# Refining a Nanobody Against a WGR Domain Protein, One Substitution at a Time

## The target and its site

The target is a WGR domain-containing protein from bacteria; WGR domains take their name from a conserved tryptophan-glycine-arginine motif. The chain used here may be only one domain of the full protein.

Target sequence: MRMWMVPPETMCRQHLLGEHVELHMFVGTIKKGRGIDGFLEQRILEPFAIEQRHEALVAEMTRRGYNHKSPLYSPALPLKLKQVTVDAKASLTKLLRRCPECSALHSKIEKQ

The binder is a nanobody, a single antibody domain that reaches its target mainly through three loops, CDR1, CDR2 and CDR3. Residues in both chains are numbered sequentially from the first one shown.

Starting binder sequence: EVQLVESGGGLVQAGGSLRLSCVASGITIEDSALAWYRQPPGNERDWVATIFRDLIFYADSVKGRFTVSRDNAKNTLYLQMNSLEPEDTATYYCWDIFNEIWGQGTLVTVSS

Predicted complex (target, then binder):
């Protein structure tokens, strides 16, 4: 369970739809006031980016024809969390190493 | 109104198997994003598995031992648990991710 923060066009169907669902799981976890410190420490959750990331994922899902209606509204967040970011460059490196489909999409985009 | 009702919990010997059920009403599980969570005694709820359409994800601790499935005709989500270990002892919950609705839970106790 993580936010990748890489360009959604690079992500295969599984990772794209997976991150979309996982954003909703993060919101549910935050609303319960539970267990996000591990995600913050690992730099795999960027709390103040959740809504913007959701919009980016939905835009790419729409472009691909994955029509879903699942609005997301983040709860109020402590301002101290605004400085917590995900390293998108490191995330991209890990994604391309572990996922052949994402690597193929990335290579295709790099040729454009 | 969305409701989720878990059942199938009980006492089982280590190495044994158990199948949990989550009967849904007020939603169509075929179209839903659903998860299994578990709460070991005295601990926080831990993610077990997620299903959304053809996407299924498992926590590393249960991969190869647990299987999620659906019966759309019965509007029921299943968790098949094989090769059970004492560490699997917990109250198991199903969760409707998009509607943010939890079931009441069903207790699984694995004896050594």
């Amino acid at each position: 369970m993580r936010m990748w923060m890489v360009p959604p066009e690079t992500m295969c169907r599984q990772h794209l739809l997976g991150e979309h669902v996982e954003l909703h799981m993060f919101v549910g976890t935050i609303k319960k006031g539970r267990g996000i410190d591990g995600f913050l420490e690992q730099r795999i959750l960027e709390p103040f980016a959740i809504e913007q990331r959701h919009e980016a994922l939905v835009a790419e899902m729409t472009r691909r024809g994955y029509n879903h209606k699942s609005p997301l509204y983040s709860p109020a967040l402590p301002l101290k969390l605004k400085q917590v970011t995900v390293d998108a460059k490191a995330s991209l490196t890990k994604l391309l190493r572990r996922c052949p489909e994402c690597s193929a999409l990335h290579s295709k985009i790099e040729k454009q | 109104e969305v409701q989720l009702v878990e059942s199938g919990g009980g006492l089982v010997q280590a190495g044994g198997s158990l199948r949990l059920s989550c009967v849904a009403s007020g939603i169509t599980i075929e179209d839903s994003a659903l998860a299994w969570y578990r709460q070991p005694p005295g601990n926080e709820r831990d993610w077990v598995a997620t299903i959304f359409r053809d996407l299924i994800f498992y926590a590393d601790s249960v991969k190869g031992r647990f299987t999620v499935s659906r019966d759309n005709a019965k509007n029921t989500l299943y968790l098949q648990m094989n090769s059970l270990e004492p560490e699997d002892t917990a109250t198991y919950y199903c969760w409707d991710i998009f509607n943010e609705i939890w079931g009441q839970g069903t207790l699984v106790t694995v004896s050594s």

Every structure described here was modelled, and every verdict on binding was computed from those models; nothing was measured in a laboratory.

The modelled site lay mostly on helical parts of the target. Leu17, Val21 and Met25 gave it a greasy center, with His20 and His24 close by. Positive charge flanked that center, from Arg13 on one side and from Lys31 and Lys32 on the other. A binder for this surface therefore had two jobs: to cover the hydrophobic middle and to answer the positive charges around it.

The starting nanobody did much of this already. In CDR3, Ile97 rested against target Val21, His24 and Met25, while Phe98 covered His20, Val21, His24 and Ser70. Trp95 lay on Met25 and Gly28, and Glu100 formed a salt bridge with Lys31. In CDR2, Phe52 touched Val21, Leu55 touched Gln14 and Leu17, Phe57 sat against Gly18, and Asp54 paired with Arg13. Binder Arg53 was also near Arg13, where two positive charges faced each other. Ala33 in CDR1 touched Val21, and the framework residues Tyr37 and Trp47 both reached Met25.

In each round below, one or two substitutions were made in the running best, meaning the best design found up to that point.

## The hydrophobic center of CDR3

The first round put aspartate in place of Ile97. It was predicted to bind far worse, and the starting design remained the running best. Ile97 had been in contact with target Val21, His24 and Met25. With aspartate there, the model no longer placed the residue reliably, so no new contacts can be read from it. A likely reason is that a charged side chain is a poor substitute for a greasy one beside valine and methionine.

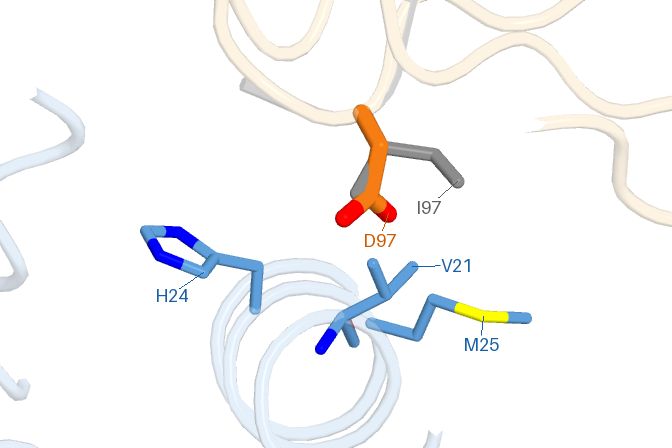
Aspartate in place of Ile97 (orange, with the old side chain in gray), laid onto the earlier design's pose near target Val21, His24 and Met25 (blue). Only one of the repeated predictions is pictured each time, with dashes for its possible hydrogen bonds; a bond that most other predictions lack is treated as absent in the text.

## The CDR2 loop

The second round made two substitutions in CDR2: valine in place of Thr50 and glutamine in place of Phe52. The pair underperformed the running best in silico and was not kept. Val50 settled against target Met25, where Thr50 had made only light contact with Val21 and Met25. Gln52, however, only grazed Leu17 and Val21, whereas Phe52 had rested firmly on Val21. Elsewhere, binder Glu44 gained contact with Arg34, and binder Arg45 came near Lys32, a meeting of like charges. Losing the aromatic ring at position 52 may have mattered, but the two changes were made together and neither can be blamed alone.

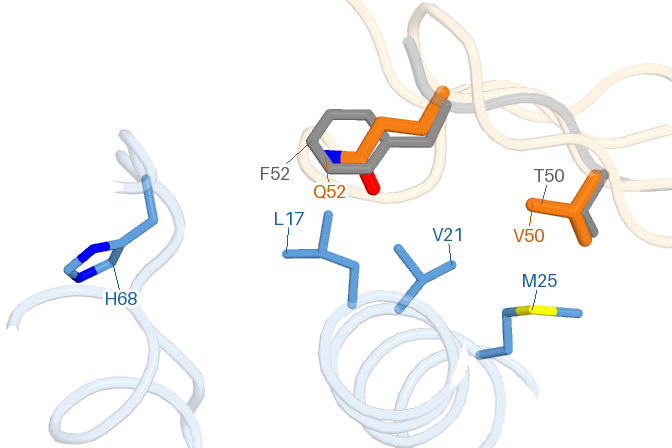
Valine in place of Thr50 and glutamine in place of Phe52, near target Leu17, Val21, Met25 and His68.

The third round placed proline at position 55 instead of leucine. This was predicted to weaken binding, so the running best did not change. Leu55 had covered target Gln14 and Leu17, and the model gave no dependable position for the proline that replaced it. Proline is smaller and more rigid than leucine, which plausibly made it a poor replacement here.

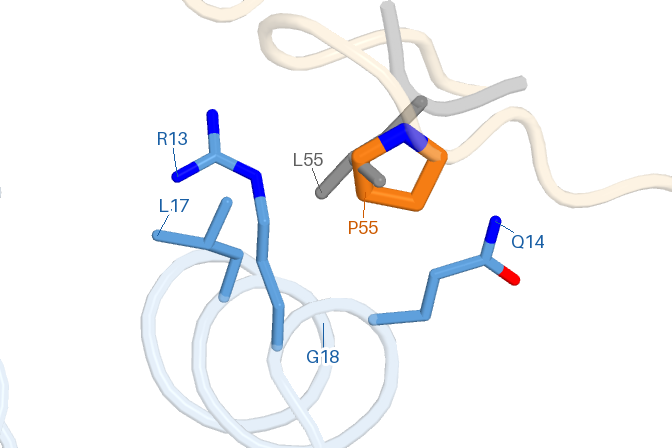
Proline in place of Leu55, near target Arg13, Gln14, Leu17 and Gly18.

Next, glutamate took the place of Phe57. The substitution was computed to be highly unfavorable and was dropped. Phe57 had lain against target Gly18, a residue with no side chain of its own, and Glu57 could not be placed there with confidence. The probable cost was the exchange of a broad aromatic surface for a charged chain.

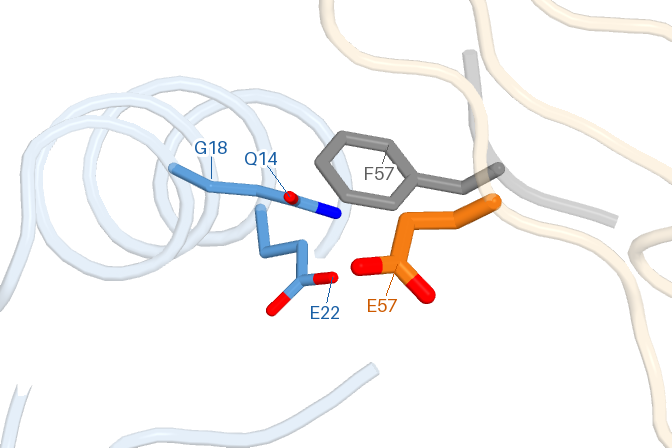
Glutamate in place of Phe57, near target Gln14, Gly18 and Glu22.

The fifth round returned to position 52, this time with threonine in place of Phe52 and nothing else altered. It fell far below the running best in silico and was set aside. The phenylalanine's contact with target Val21 was gone, and the model was unsure where the new residue sat. Threonine is much smaller and partly polar, so it probably left Val21 poorly covered.

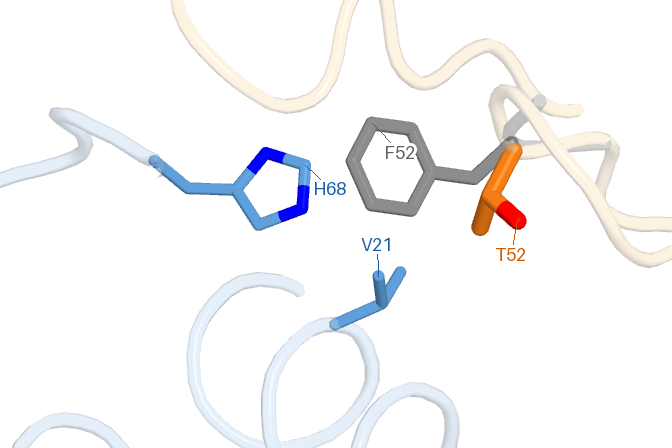
Threonine in place of Phe52, laid onto the earlier design's pose near target Val21 and His68.

The sixth round substituted asparagine for Asp54. It was predicted to bind far worse, leaving the starting design still in front. Asp54 had held a salt bridge with target Arg13. Asparagine is nearly the same size but carries no charge, so it cannot form that bridge, and the model did not place it reliably. The lost charge is the simplest explanation.

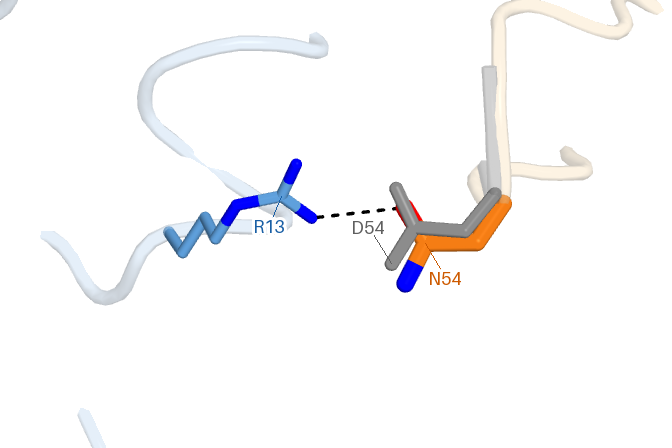
Asparagine in place of Asp54, near target Arg13.

## CDR1 and the neighboring part of CDR2

The seventh round moved to CDR1, with threonine in place of Ser32. The design was predicted to bind better and became the running best. The contacts do not explain why: neither the serine nor the threonine had any steady contact with the target. Whatever helped was not visible as a direct interaction.

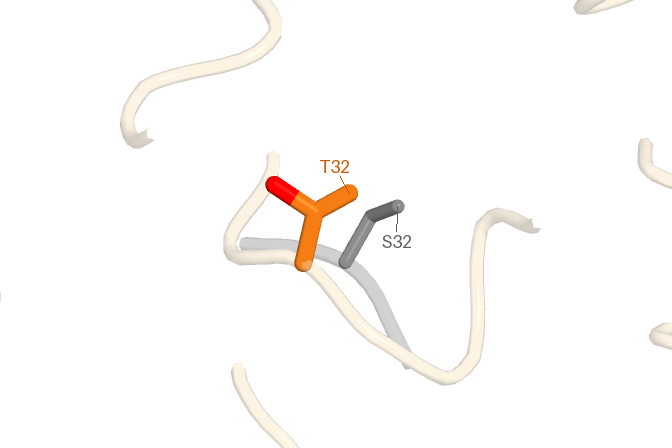
Threonine in place of Ser32 in CDR1, with no target residue close enough to be drawn.

Round eight kept Thr32 and changed two adjacent CDR2 residues, with leucine in place of Phe52 and glutamate in place of Arg53. Together they outperformed the previous design in silico, and both were carried forward. Leu52 rested on target Leu17 rather than Val21. Arg53 had faced Arg13 with a matching positive charge, while Glu53 formed a salt bridge with it. Thr50 now touched Val21, Leu55 reached Arg13, and Ala33 lost its firm hold on Val21. Replacing repulsion with attraction at position 53 is an appealing explanation, but this round cannot separate it from the change at position 52.

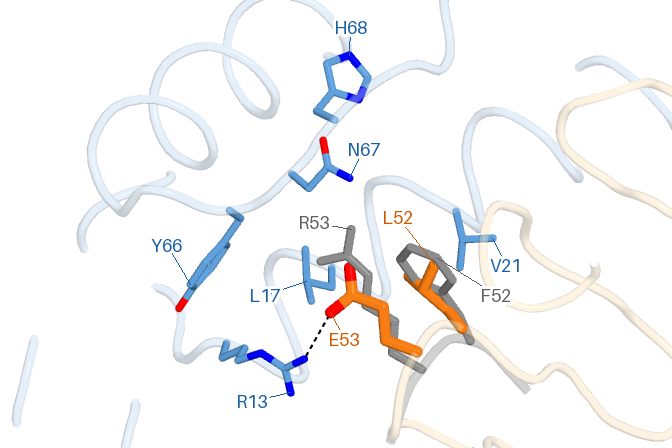
Leucine in place of Phe52 and glutamate in place of Arg53, near target Arg13, Leu17, Val21, Tyr66, Asn67 and His68.

In round nine, isoleucine replaced Ala33 in CDR1. The result was computed to be far less favorable, and the design from round eight stayed in place. Ala33 had been making only slight contact with target Val21. A larger greasy residue might seem a natural way to improve on that, yet the model could not settle Ile33 into a dependable position. Perhaps there was too little room for the added bulk.

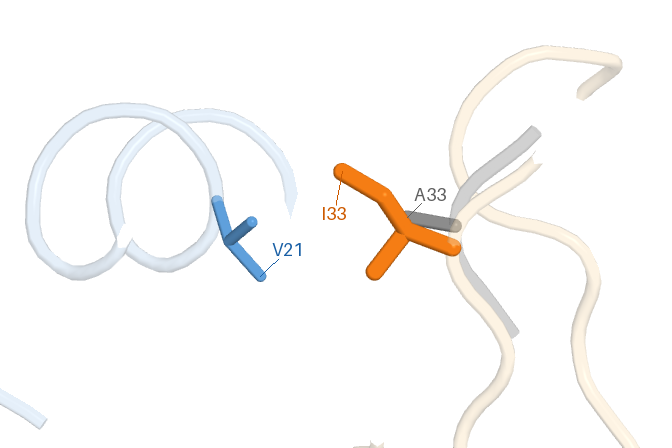
Isoleucine in place of Ala33, near target Val21.

## CDR2 and CDR3 across the helix

Round ten tried proline in place of Leu55 again, now in the improved design. It was predicted to weaken binding severely and was not kept. In this background Leu55 touched target Arg13, Gln14 and Leu17, and Pro55 kept only Gln14. Ala33 and Leu52 both gained contact with Val21, while Thr50 lost its own. Those gains evidently did not make up for the change. As in the earlier attempt, proline's smaller, stiffer side chain probably covered less of the surface.

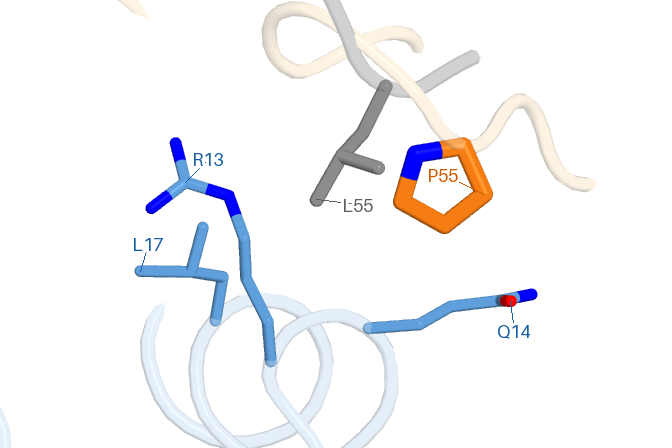
Proline in place of Leu55 in the improved design, near target Arg13, Gln14 and Leu17.

Round eleven brought in two histidines, one in place of Phe57 and one in place of Ile97. The double variant was predicted to bind far worse, and the running best held. The whole binding pose was different. His57 moved from the area of target Gln14 and Gly18 to His24 and Met25. His97 left Val21, His24 and Met25 for Met1 and Glu22, with a hydrogen bond to Glu22 and another between its backbone and that of Met1. New hydrogen bonds thus came with a poor prediction. Histidine is more polar than either residue it replaced, which may have loosened the original arrangement, though the share of each change is unknown.

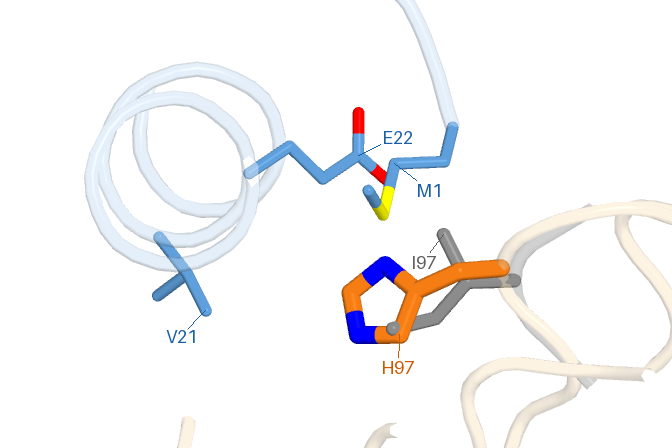
Histidine in place of Ile97, from the variant that also had histidine in place of Phe57, with the old binder laid onto the new pose near target Met1, Val21 and Glu22.

Round twelve paired aspartate in place of Leu55 with histidine in place of Phe57. It trailed the running best by a wide margin in silico and was discarded. On charge alone, an aspartate near Arg13 looks sensible, but Asp55 touched only Gln14, and His57 had no steady contact at all. The pose shifted as well: Trp47 came away from Met25, Thr50 from Val21, and Asp54 lost its salt bridge with Arg13. Two greasy side chains had been replaced by more polar ones, a plausible cause, but the effects of the two cannot be separated.

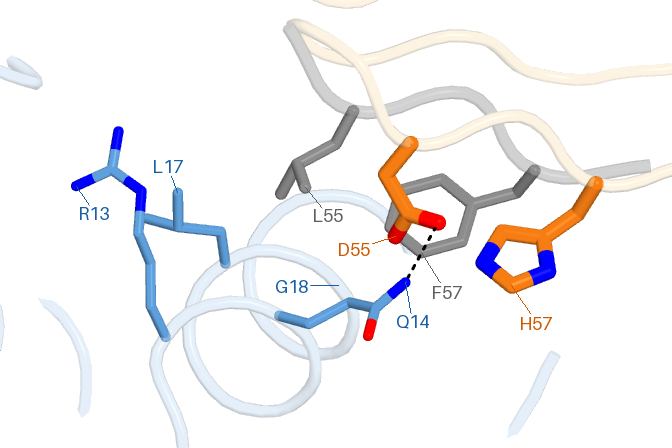
Aspartate in place of Leu55 and histidine in place of Phe57, near target Arg13, Gln14, Leu17 and Gly18.

In round thirteen, isoleucine stood in for Leu52. The prediction was essentially unchanged, so the substitution was not adopted. Leu52 had rested on target Leu17; Ile52 made only faint contact with Val21 and His68. From the contacts alone one might have expected a loss, and they do not account for the tie.

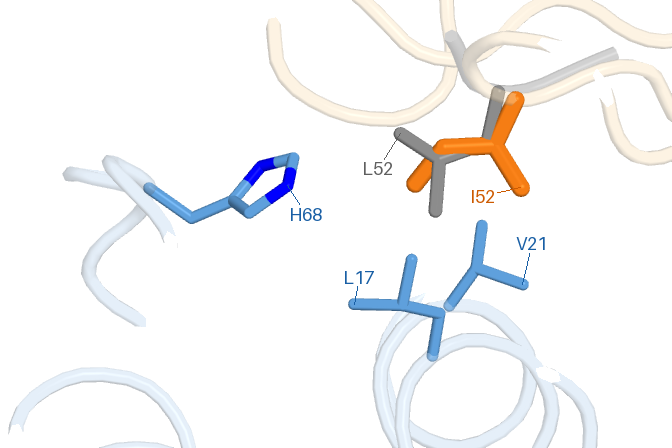
Isoleucine in place of Leu52, near target Leu17, Val21 and His68.

Round fourteen combined asparagine in place of Phe57 with leucine in place of Phe98. The pair was predicted to bind far worse and went no further. Phe57 had covered target Gln14 and Gly18, and Phe98 had covered His20, Val21, His24 and Ser70. Neither replacement was placed with confidence. Two aromatic rings were lost at once, so this round alone could not show which loss mattered more.

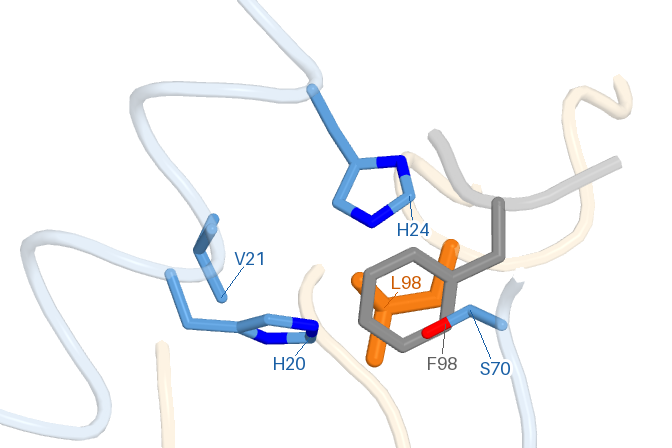
Leucine in place of Phe98, from the variant that also had asparagine in place of Phe57, near target His20, Val21, His24 and Ser70.

Round fifteen tested leucine in place of Phe98 by itself. It too was computed to be far less favorable, and the running best stayed put. Leu98 kept its contacts with target His24 and Ser70 but lost His20 and Val21, even as Leu52 gained Val21. This single substitution was therefore enough to cause a large predicted loss, although the part played by Asn57 in the previous round remains open. Leucine is greasy but lacks the broad, flat ring of phenylalanine, which probably explains its thinner coverage.

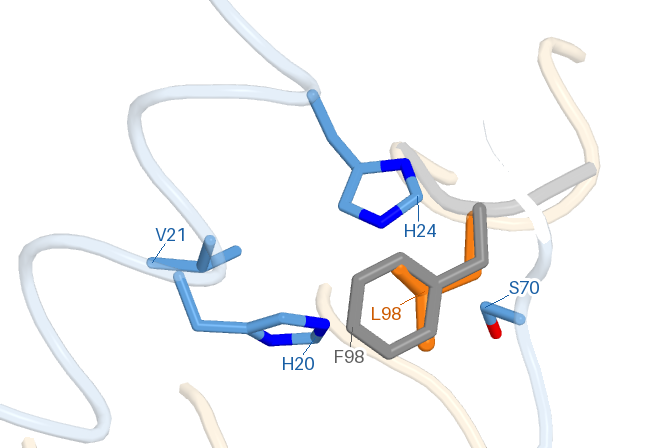
Leucine alone in place of Phe98, near target His20, Val21, His24 and Ser70.

Round sixteen introduced alanine in place of Thr50 and isoleucine in place of Leu55. The combination underperformed in silico and was not retained. Ala50 touched target Met25 instead of Val21, and Ile55 kept Gln14 and Leu17 but gave up Arg13. Ala33 gained Val21, Glu44 gained Arg34, and Trp47 gained Met1; against that, Leu52 lost Leu17 and Ile97 lost Val21. The losses near the greasy center may have outweighed the gains, but the overall picture is mixed and the two changes cannot be told apart.

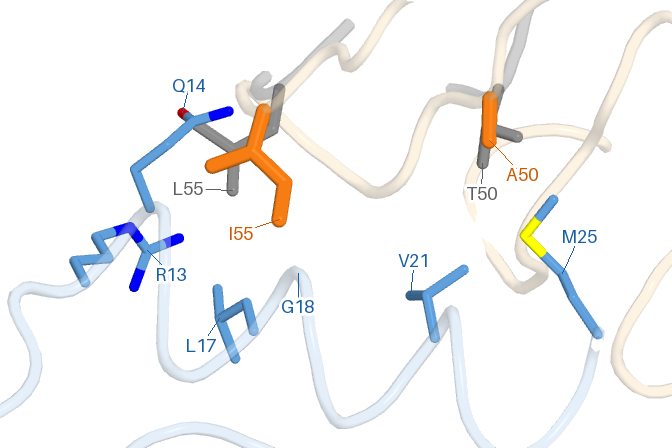
Alanine in place of Thr50 and isoleucine in place of Leu55, near target Arg13, Gln14, Leu17, Gly18, Val21 and Met25.

## Positions 52 and 54 in CDR2

Round seventeen put tyrosine in place of Leu52. It was predicted to strengthen binding and became the running best. Leu52 had touched only target Leu17, while Tyr52 covered Leu17, His20 and Val21 and formed a hydrogen bond with His20. Trp102 also gained contact with Arg34, and Leu55 lost its contact with Arg13. Tyrosine offers both an aromatic ring and a polar hydroxyl group, a combination that seems to suit a patch where greasy residues sit beside a histidine.

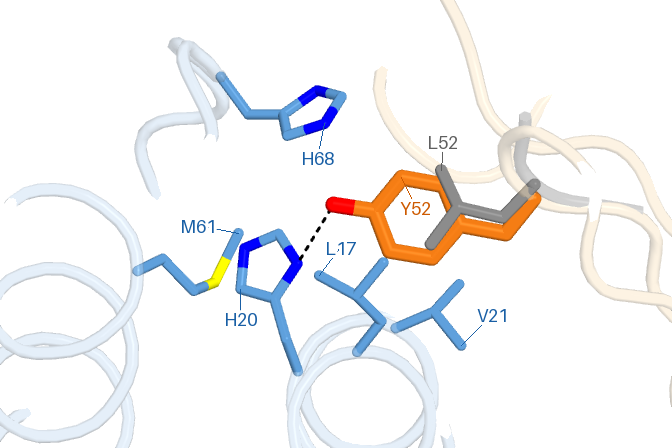
Tyrosine in place of Leu52, near target Leu17, His20, Val21, Met61 and His68.

Round eighteen replaced that tyrosine with methionine. The variant was predicted to bind worse, and Tyr52 was kept. Met52 still touched target Leu17, but the contacts with His20 and Val21 disappeared, as did the hydrogen bond. Methionine is greasy and flexible but has neither a ring nor a hydroxyl, which fits the predicted loss.

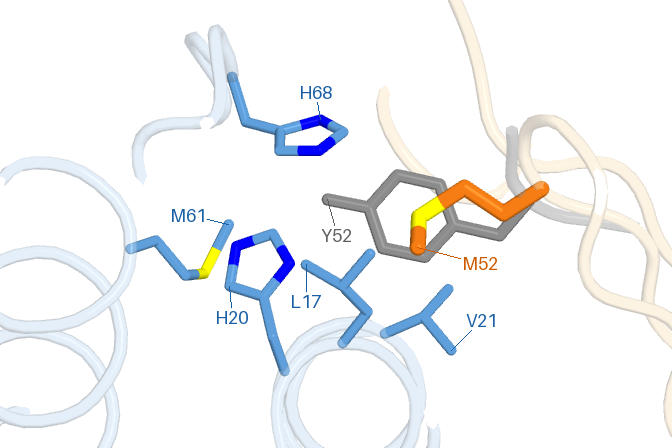
Methionine in place of Tyr52, near target Leu17, His20, Val21, Met61 and His68.

Round nineteen set glutamate in place of Asp54. It performed about the same as the running best in silico and was not carried forward. Glu54 kept the salt bridge with target Arg13 and also lay against that residue. Glu53 gained contact with Leu17, while Arg45 lost Arg34. Both acids carry the same negative charge, which probably accounts for the similar result.

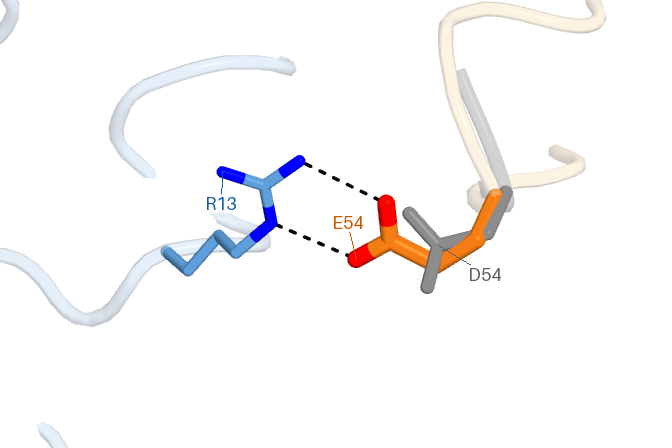
Glutamate in place of Asp54, near target Arg13.

## The design that came out ahead

The best design overall was the one from round seventeen. It differed from the starting nanobody at three positions, with Thr32, Tyr52 and Glu53, and was predicted to bind far better than the start.

Final binder sequence: EVQLVESGGGLVQAGGSLRLSCVASGITIEDTALAWYRQPPGNERDWVATIYEDLIFYADSVKGRFTVSRDNAKNTLYLQMNSLEPEDTATYYCWDIFNEIWGQGTLVTVSS

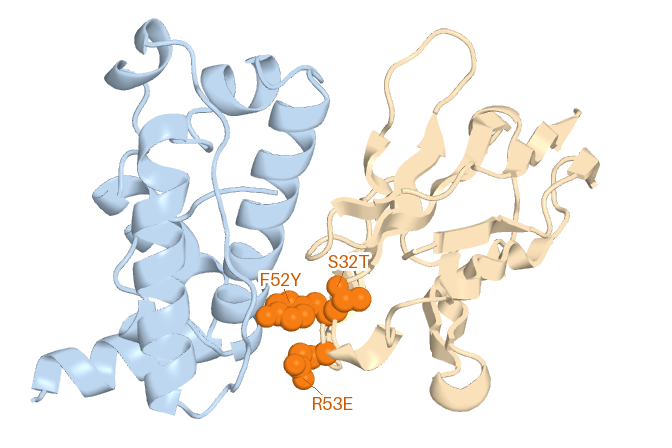
The whole final complex, with the target in pale blue, the binder in pale orange, and the side chains that differ from the start shown as orange spheres.

## What this target wants from a binder

The predictions favor a greasy, partly aromatic surface over the target's Leu17, Val21 and Met25. In CDR3, that means keeping Phe98, since leucine alone brought a large predicted loss, and keeping Ile97, since aspartate did the same. Trp95, Tyr37 and Trp47 appear to support this center around Met25, but they were never varied, so their value is read only from the model.

Position 52 is where CDR2 had most to gain. Tyrosine was predicted to be better than leucine or methionine there, while threonine was strongly disfavored in place of the original phenylalanine. Tyrosine and phenylalanine were never compared in the same background. Nearby, the predictions favor leucine at 55 and advise against proline, which fared poorly in two backgrounds. They also favor phenylalanine at 57 over glutamate. Other changes at 55 and 57 came in pairs, so they support these choices only loosely.

Charge matters at the edges. Facing Arg13, position 54 wants a negative side chain: aspartate and glutamate were about equal, and uncharged asparagine fared far worse. A negative residue at 53 also looks preferable to arginine, though it was tested only alongside a change at 52, and its salt bridge is not among the steady contacts of the final model. Glu100 pairs with Lys31 and, though untested, seems worth keeping.

In CDR1, the predictions favor small Ala33 over isoleucine, and Thr32 over serine for reasons the contacts do not reveal. The broad advice is to avoid polar or charged replacements in the greasy center, extra bulk at 33, and positive charge facing Arg13.